Antibody Fv variants against a Nocardioides DUF5994 family protein

The target is a DUF5994 family protein from Nocardioides. Its site spans several strands and neighbouring loops, where hydrophobic side chains lie among charged, mostly basic ones.

Target sequence: MVTSIGPTPTTPRVALRLRMLDDAGGDRGPHGYWWPQSRDLPLELADLVDGMPPAWGNVLRAVYSPPDWDQRVRRVPVARGTIKTGCFPDDDTQRMQLLMWDHRLLSIVVIPAGSDADEAALTLSRGSGHDEARGGA

Starting Fv: VH: QVQLVQSGAEVKKPGASVKVSCKAFGYTFTSHHIHWVRQAPGQGLEWVGWINPKKGTTNYAQKFQGRVTMTRDTSISTAYMELSRLRSDDTAVYYCARFIIPIESLDIWGQGTMVTVSS VL: DIQMTQSPSSVSASVGDRVTIACRASESTDAVVNWYQQRPGKAPQLLIYADFLLQSGVPSRFSGSGSGTDFTLTINSLQPEDFATYYCQQGYNFRLTFGGGTKLEIK

In silico complex, binder last:
Amino acid sequence: MVTSIGPTPTTPRVALRLRMLDDAGGDRGPHGYWWPQSRDLPLELADLVDGMPPAWGNVLRAVYSPPDWDQRVRRVPVARGTIKTGCFPDDDTQRMQLLMWDHRLLSIVVIPAGSDADEAALTLSRGSGHDEARGGA
Amino acid sequence: QVQLVQSGAEVKKPGASVKVSCKAFGYTFTSHHIHWVRQAPGQGLEWVGWINPKKGTTNYAQKFQGRVTMTRDTSISTAYMELSRLRSDDTAVYYCARFIIPIESLDIWGQGTMVTVSS
Amino acid sequence: DIQMTQSPSSVSASVGDRVTIACRASESTDAVVNWYQQRPGKAPQLLIYADFLLQSGVPSRFSGSGSGTDFTLTINSLQPEDFATYYCQQGYNFRLTFGGGTKLEIK
């Protein structure tokens, strides 16, 4: 049986936990809510990119908040190749912004992986396009 | 018609301070960082720093740390840059510009404010 | 911070020429490079972003490319309005650095 040398997940992975908003309000979103399954940025960003609904297109670049993740990386391998990344300042957390190949700029609220499951599910299902940032952002 | 409009030219003596304003029109002021970039006569572009208008947090180029202060007044959609202990090599046009996070670029620039430091 | 080295510092060219401007990042890989055009007496204007994407309203004769640390701006079939100074820029961690600029002059 294969034993991972890197971090071993304590729970089985599930389908991507992402909700995209069809009609976001405000200047810059939010356009979606994402609840990653860990703090492993390469793993979770690849899940987001590869699982993005087709109607939203393909991701070219992602800007992430370093405090949300266990790594800082400039590139992330994904199914179609590699995503270049950028970083928000450390005081700007729980968010990711995406540049799409069709030039759209998407703002994603990142629900922390370790959040209480009931609260995270509520935020994922009920978050609106009129809120620009959550409390800490 | 998104636009940044800056205050007028300033003439200062060495040792003084200058405060340049940058008023935003046509977009939600708090939705984007404002960067300041200067250009000495005949020279290239030099980044000074940024302010997050929503939070009021700032980040400065090391060269200006301790001499520059960036502030804003969200009630009038205006950002400010103050540079203290001026010297002749601070003579430059000072630009404010709107920052676009996913592309890390400055898409809208103010018209520039000439600051001349001379004895 | 990532340094941007831009060359040449100036170039003389004629209307209709093809011009290439180079920009090199001090760290291998990963700089996302933007290009600005500055006409005399005016503020810079964003021209190309994310290495190769054209800003709205920019003519298709402009193109950007790059890989690793080497990035280029190419202008095909120069027009009179293209005589300006061009700057490359990177902004990783929201800390911006600019190339030294390339002045494009009419021959």

All structures and binding outcomes here are computed predictions, and none is an experimental measurement. Numbering runs sequentially along each chain rather than by an antibody scheme. Binder residues are marked VH or VL, and unmarked residues belong to the target. Each mutant is made from, and compared with, the parent, meaning the best design so far.

Mutant 1. VH Lys55 to Ile leaves predicted binding about the same. The CDR-H2 lysine only grazes Asp91, Asp92 and Gly136, and isoleucine makes no lasting contact, so little seems to be at stake. The mutation is not kept.

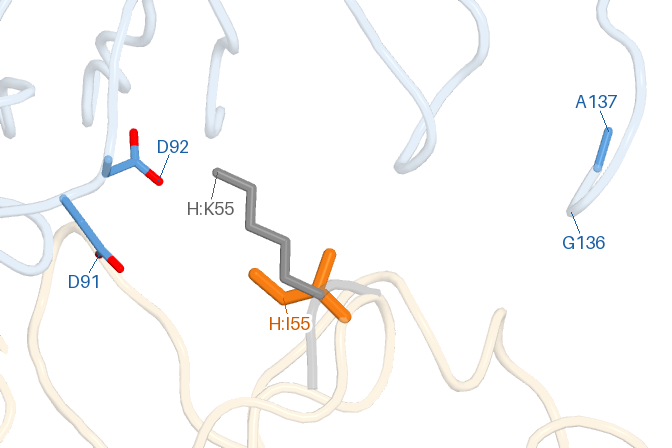
VH Lys55 to Ile near Asp91 and Asp92, with the old side chain in gray, the new one in orange and target residues in blue. Here and below, any dashes link polar atoms that lie close in one sampled model; the text follows the consensus of the predictions, so the two can differ.

Mutant 2. VL Thr29 to Ser with VL Tyr92 to His is predicted to bind worse, and the parent stays. The CDR-L1 threonine has no stable contact, whereas the CDR-L3 tyrosine rests against Arg74 and Cys87. Losing that packing may matter, but the mutant cannot be placed reliably on the target, and the mutations are not separated.

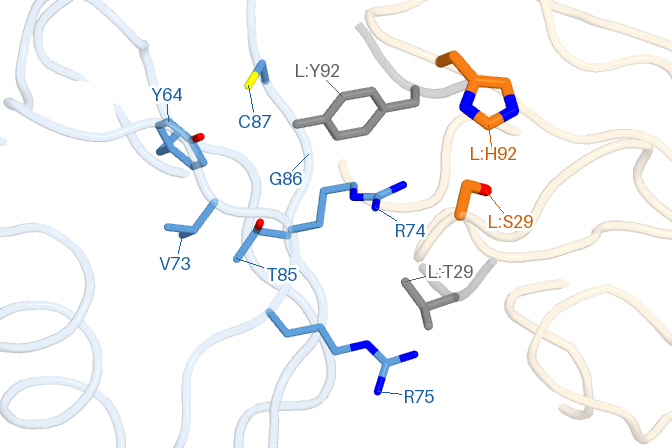
VL Tyr92 to His and VL Thr29 to Ser, with Arg74, Arg75 and Cys87.

Mutant 3. VH Ser31 to Arg with VH Glu104 to Asp is predicted to boost binding. In CDR-H1, the long arginine reaches Asp27 and forms a salt bridge where serine has no lasting contact. In CDR-H3, the shorter acid preserves the salt bridge to Arg61, and nearby VH Pro102 gains packing against Val63. Either mutation could be responsible, and both are carried forward.

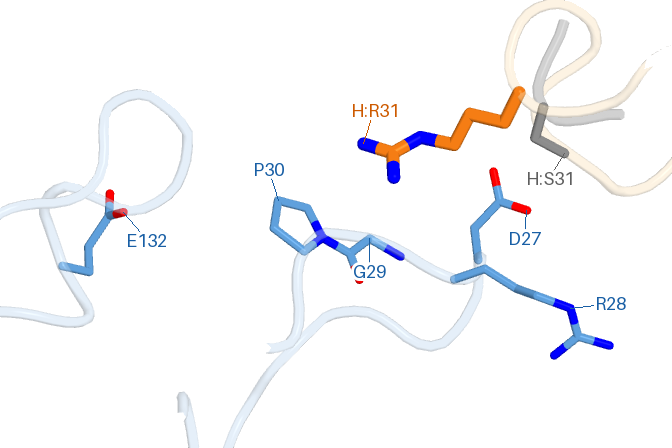
VH Ser31 to Arg, with Asp27 and Arg28.

Mutant 4. VH Pro102 to Val is neutral in the calculation. Both residues hydrogen-bond through their backbone to Arg61 and sit against Val63, Gln97, Leu98, Leu99 and Leu105. This largely hydrophobic strand surface appears to accept either compact side chain. Proline stays in the parent.

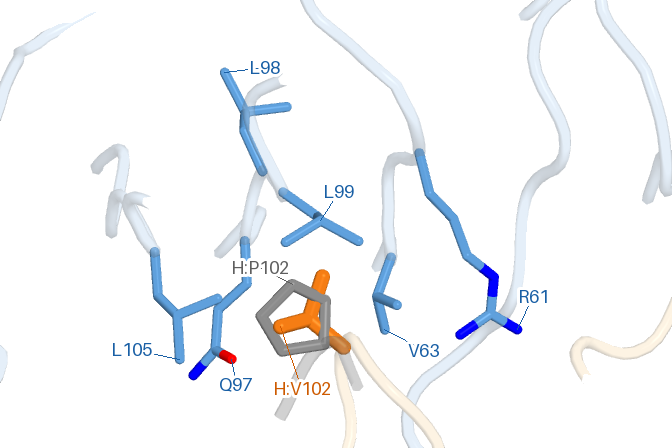
VH Pro102 to Val, with Arg61, Val63, Leu99 and Leu105.

Mutant 5. VL Gly91 to Glu is favored by the calculation and joins the parent. Neither residue at this CDR-L3 position contacts the target steadily here, so direct contacts do not explain the gain, although an acid may complement the basic surroundings. Elsewhere, VH His33 gains packing against Pro89, VH Asn52 a hydrogen bond to Asp90, and VL Thr29 a backbone hydrogen bond to Arg74, while some other contacts lapse.

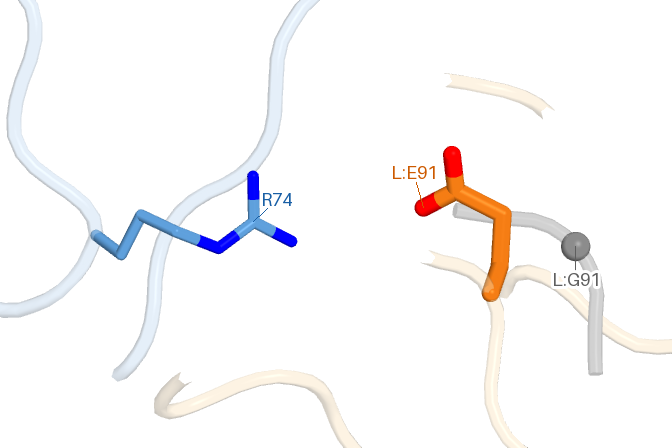
VL Gly91 to Glu, with Arg74.

Mutant 6. VH Pro102 to Leu is predicted to diminish binding and is dropped. Leucine keeps proline's partners, but VH Ile101 loses Val63, VH His33 loses Pro89 and VH Asn52 loses Asp90. The longer side chain may fit only by displacing the surrounding loops.

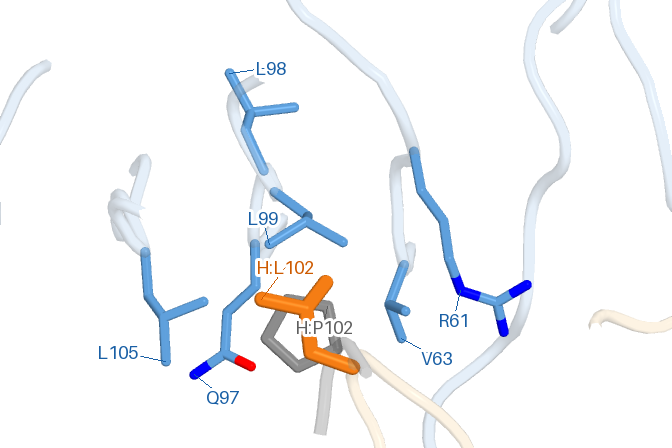
VH Pro102 to Leu, with Val63, Gln97 and Leu99.

Mutant 7. For VL Phe52 to His, the predicted effect is strongly negative. The CDR-L2 phenylalanine lies against Leu60 and Trp101. Histidine holds neither, and VL Leu53 also loses Leu60. A smaller, more polar ring seems a poor match for this hydrophobic patch, and phenylalanine is retained.

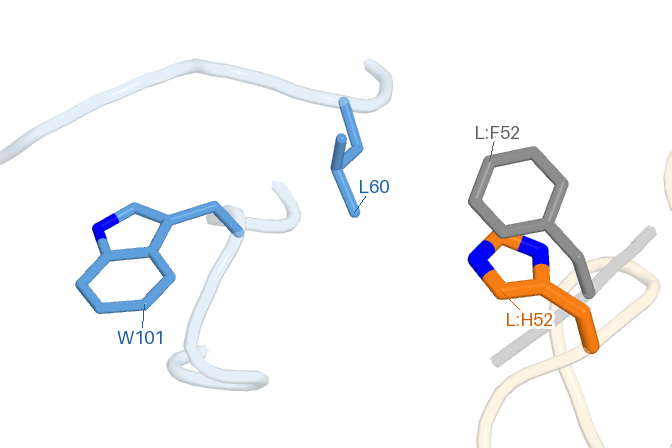
VL Phe52 to His, with Leu60 and Trp101.

Mutant 8. VL Val32 to Glu is predicted to bind far worse and is discarded. The CDR-L1 valine packs against Arg61, and the mutant has no dependable modelled arrangement. An acid near arginine looks attractive, but VH Asp104 already pairs with Arg61, and enclosing another carboxylate there may be costly.

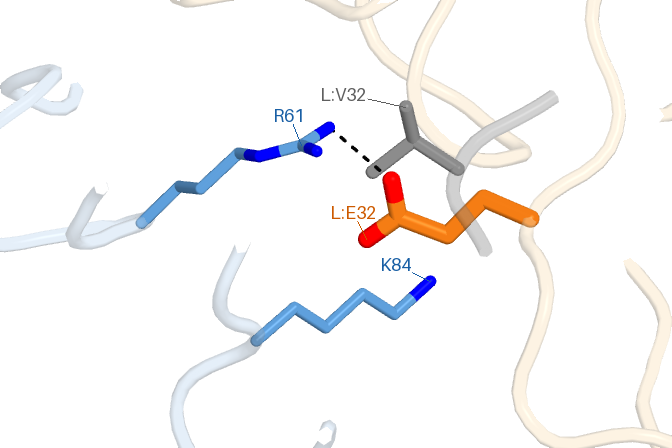
VL Val32 to Glu, with Arg61 and Lys84.

Mutant 9. VL Leu53 to Lys is strongly disfavored by the calculation. The CDR-L2 leucine touches Leu60, Leu99 and His103. Lysine adds a hydrogen bond to the Trp101 backbone but gives up Leu99, as does VH Pro102. The polar gain apparently cannot repay the lost hydrophobic packing, and leucine stays.

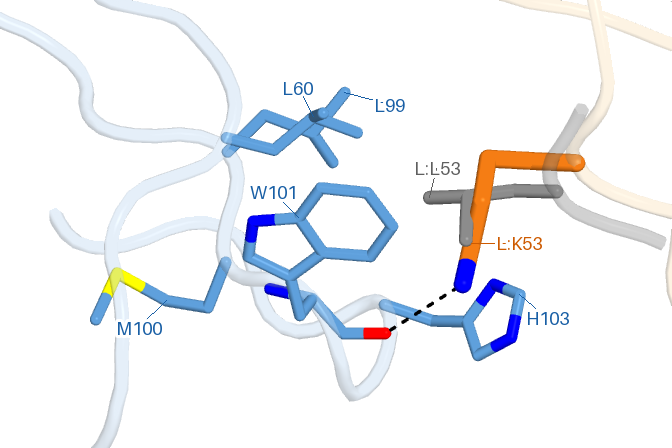
VL Leu53 to Lys, with Leu99, Trp101 and His103.

Mutant 10. VL Leu53 to Phe is predicted to bind worse and is not kept. The ring retains leucine's partners and adds Trp101, but framework residue VL Tyr49 loses its packing with Leu99 and its hydrogen bond to His103. The backbone bond from VL Ala31 to Lys84 also goes, suggesting that the extra bulk disturbs neighbouring contacts.

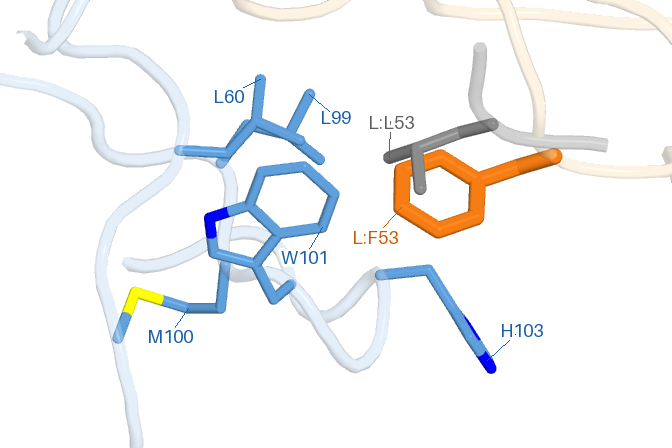
VL Leu53 to Phe, with Leu60, Leu99, Trp101 and His103.

Mutant 11. VL Phe94 to Tyr makes no appreciable difference to predicted binding. The CDR-L3 ring stays against Phe88 and Pro89, trading contact with Cys87 for a hydrogen bond to Arg72. The exchange appears even, and the parent is unchanged.

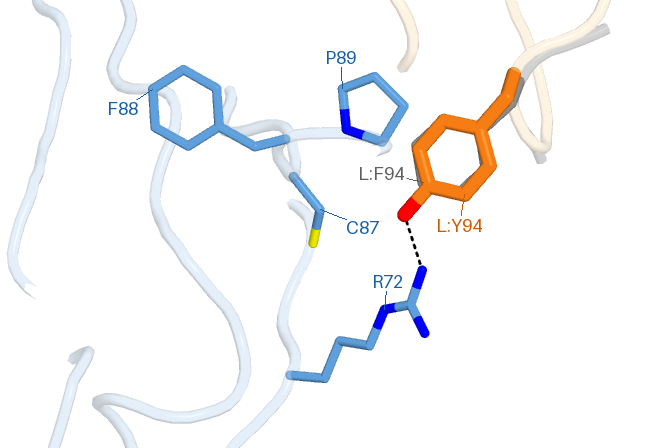
VL Phe94 to Tyr, with Arg72, Cys87, Phe88 and Pro89.

Mutant 12. VH Ile101 to Phe, VH Asp104 to Tyr and VL Phe52 to Met are together predicted to diminish binding sharply. VH Phe101 keeps Phe88 but exchanges Val63 for Pro89. VH Tyr104 packs against Arg61 and hydrogen-bonds to the Cys87 backbone, forfeiting the salt bridge. VL Met52 holds Trp101 but not Leu60. Any of these losses could contribute, and none of the mutations is kept.

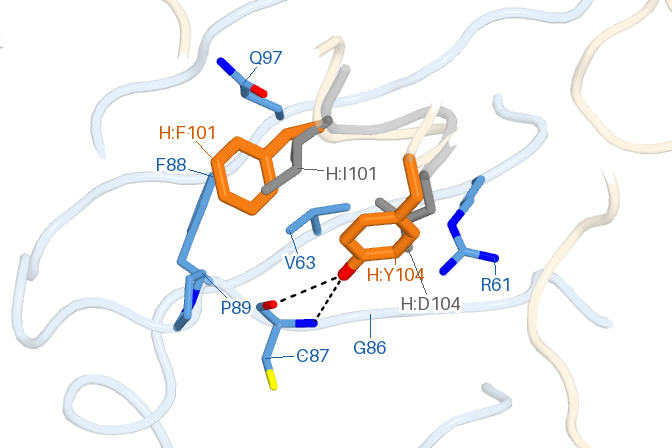
VH Ile101 to Phe and VH Asp104 to Tyr, with Arg61, Val63, Cys87 and Phe88.

Mutant 13. VL Leu53 to His with VL Tyr92 to Glu has a large negative predicted effect, and the parent stands. No reliable complex emerges. In this parent the tyrosine only brushes Arg74, while the leucine engages Leu60, Leu99 and His103. Harm from replacing leucine would fit mutants 9 and 10, but its share is not isolated.

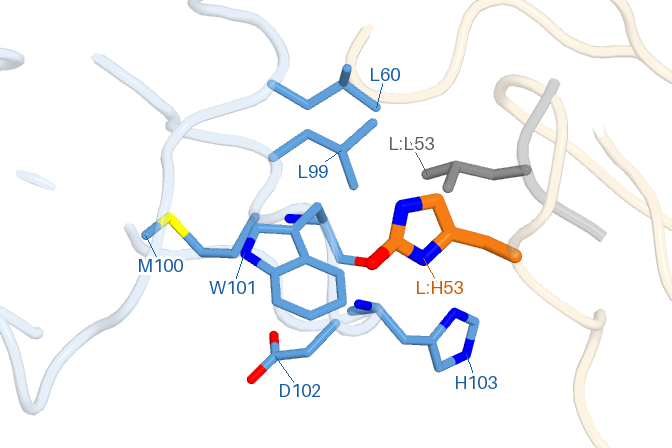
VL Leu53 to His, with Leu60, Leu99 and His103.

Mutant 14. The combination of VH Lys55 to Ser, VH Pro102 to Val and VL Phe94 to His is predicted to bind better and becomes the parent. Serine sheds only marginal contacts, valine keeps proline's partners, and histidine retains Cys87 and Pro89 but not Phe88. Arg61 gains a backbone hydrogen bond from VH Ile101 and packing from VH Asp104, while losing VL Val32. Closer engagement of CDR-H3 may explain the gain, but no single mutation can be credited, and valine alone is neutral in mutant 4.

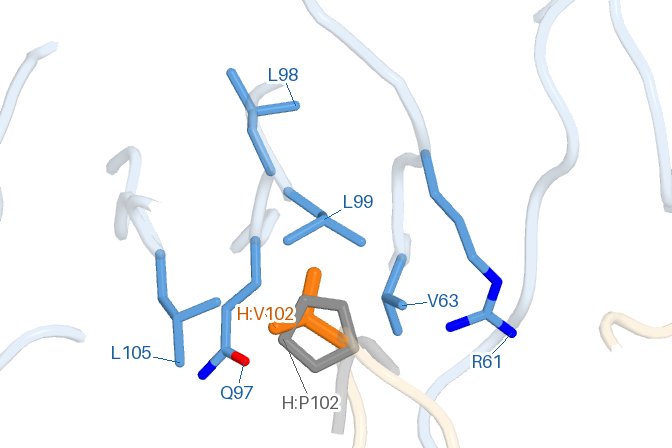
VH Pro102 to Val, with Arg61, Gln97, Leu98 and Leu99.

Mutant 15. VH Val102 to Trp is heavily disfavored by the calculation, and valine remains. Tryptophan keeps the backbone bond to Arg61 and touches Gln97 and Leu105, but loses Val63, Leu98 and Leu99. VH His33 and VH Asn52 also release Asp90, and VH Trp50 leaves Pro89. The indole is probably too large to settle against the strands.

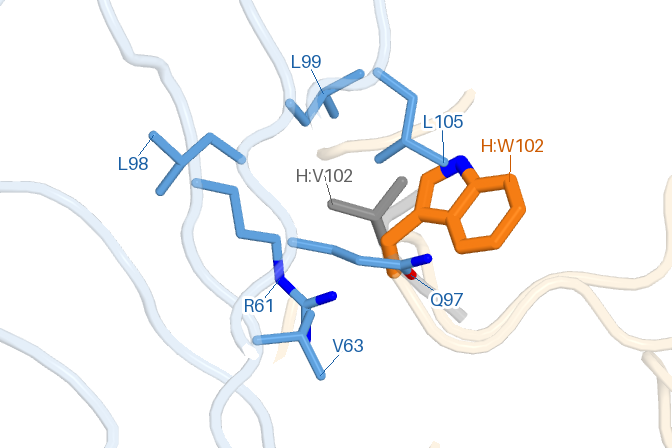
VH Val102 to Trp, with Val63, Gln97, Leu99 and Leu105.

Mutant 16. With VH Ile100 to Leu, VH Ile101 to Leu and VL Asp30 to Lys, the Fv is predicted to bind far worse, and the parent is retained. VH Ile100 only skims Leu105, but VH Ile101 packs against Val63 and Phe88, and VL Asp30 in CDR-L1 lies against Arg74 and forms a salt bridge with Arg75. Lysine could repel these arginines, and altered branching could upset CDR-H3. The mutant's placement is too uncertain to tell.

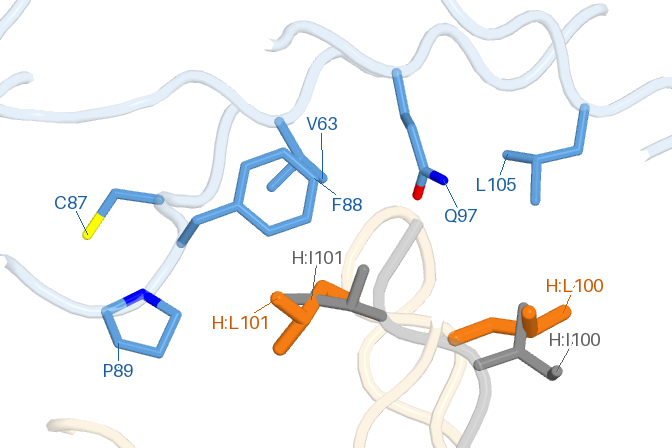
VH Ile100 to Leu and VH Ile101 to Leu, with Val63, Phe88 and Leu105.

Mutant 17. VH Val102 to Leu with VL Glu91 to Ser is predicted to diminish binding greatly, and neither is kept. In this parent VL Glu91 forms a salt bridge with Arg74, which serine cannot replace. Leucine keeps valine's partners, but VH Ile101 loses Val63, as in mutant 6. Both crowding and the lost charge plausibly contribute.

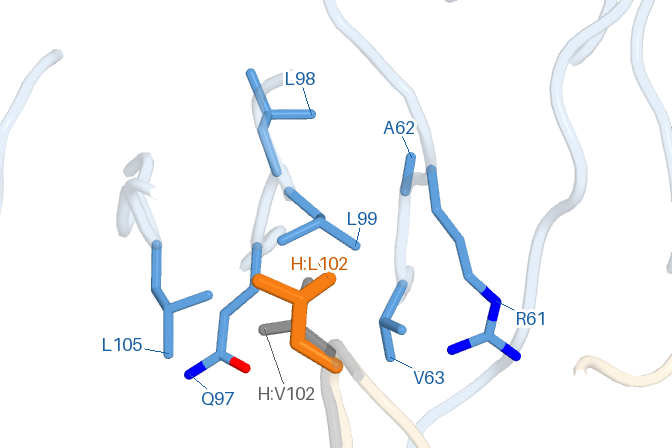
VH Val102 to Leu, with Arg61, Val63 and Leu99.

The best design overall is mutant 14, which is predicted to bind far better than the starting Fv and has a confidently modelled interface. It carries VH Ser31 to Arg, VH Lys55 to Ser, VH Pro102 to Val, VH Glu104 to Asp, VL Gly91 to Glu and VL Phe94 to His.

Final Fv: VH: QVQLVQSGAEVKKPGASVKVSCKAFGYTFTRHHIHWVRQAPGQGLEWVGWINPKSGTTNYAQKFQGRVTMTRDTSISTAYMELSRLRSDDTAVYYCARFIIVIDSLDIWGQGTMVTVSS VL: DIQMTQSPSSVSASVGDRVTIACRASESTDAVVNWYQQRPGKAPQLLIYADFLLQSGVPSRFSGSGSGTDFTLTINSLQPEDFATYYCQQEYNHRLTFGGGTKLEIK

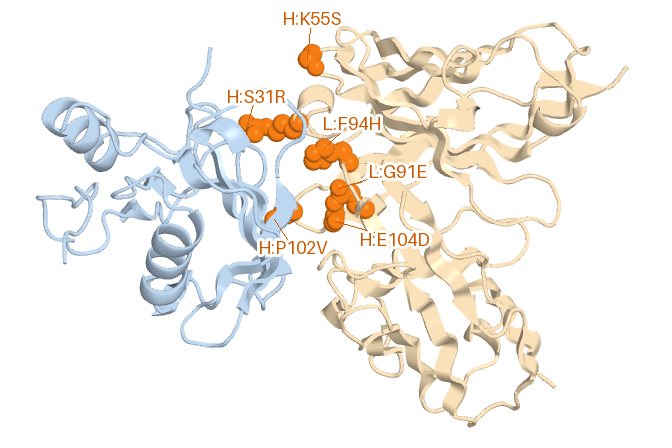
The final complex, with the target in pale blue, the binder in pale orange and side chains that differ from the start as orange spheres.

Against this target, the predictions favor closely fitted hydrophobic side chains at the centre. VH Ile101 covers Val63 and Phe88, and VH position 102 suits a compact valine or proline against the strands. VL Phe52 and VL Leu53, which cover Leu60, Leu99, Trp101 and His103, are preferred to every replacement tried.

Around this centre, the predictions favor acids facing the target's basic residues: VH Asp104 with Arg61, VL Asp30 with Arg75, VL Glu91 with Arg74 and the unvaried VL Asp51 with Lys84. VH Arg31 belongs to a favored pair of mutations, although in the final model it rests against Arg28 without the Asp27 salt bridge. VH position 55 is tolerant, and VL position 94 accepts different rings.

The calculations argue against extra bulk at VH position 102 or VL position 53, polar or charged replacements for VL Val32, VL Phe52 or VL Leu53, and combinations that remove salt-bridging acids. An added contact is of little predicted value when it costs the packing around it.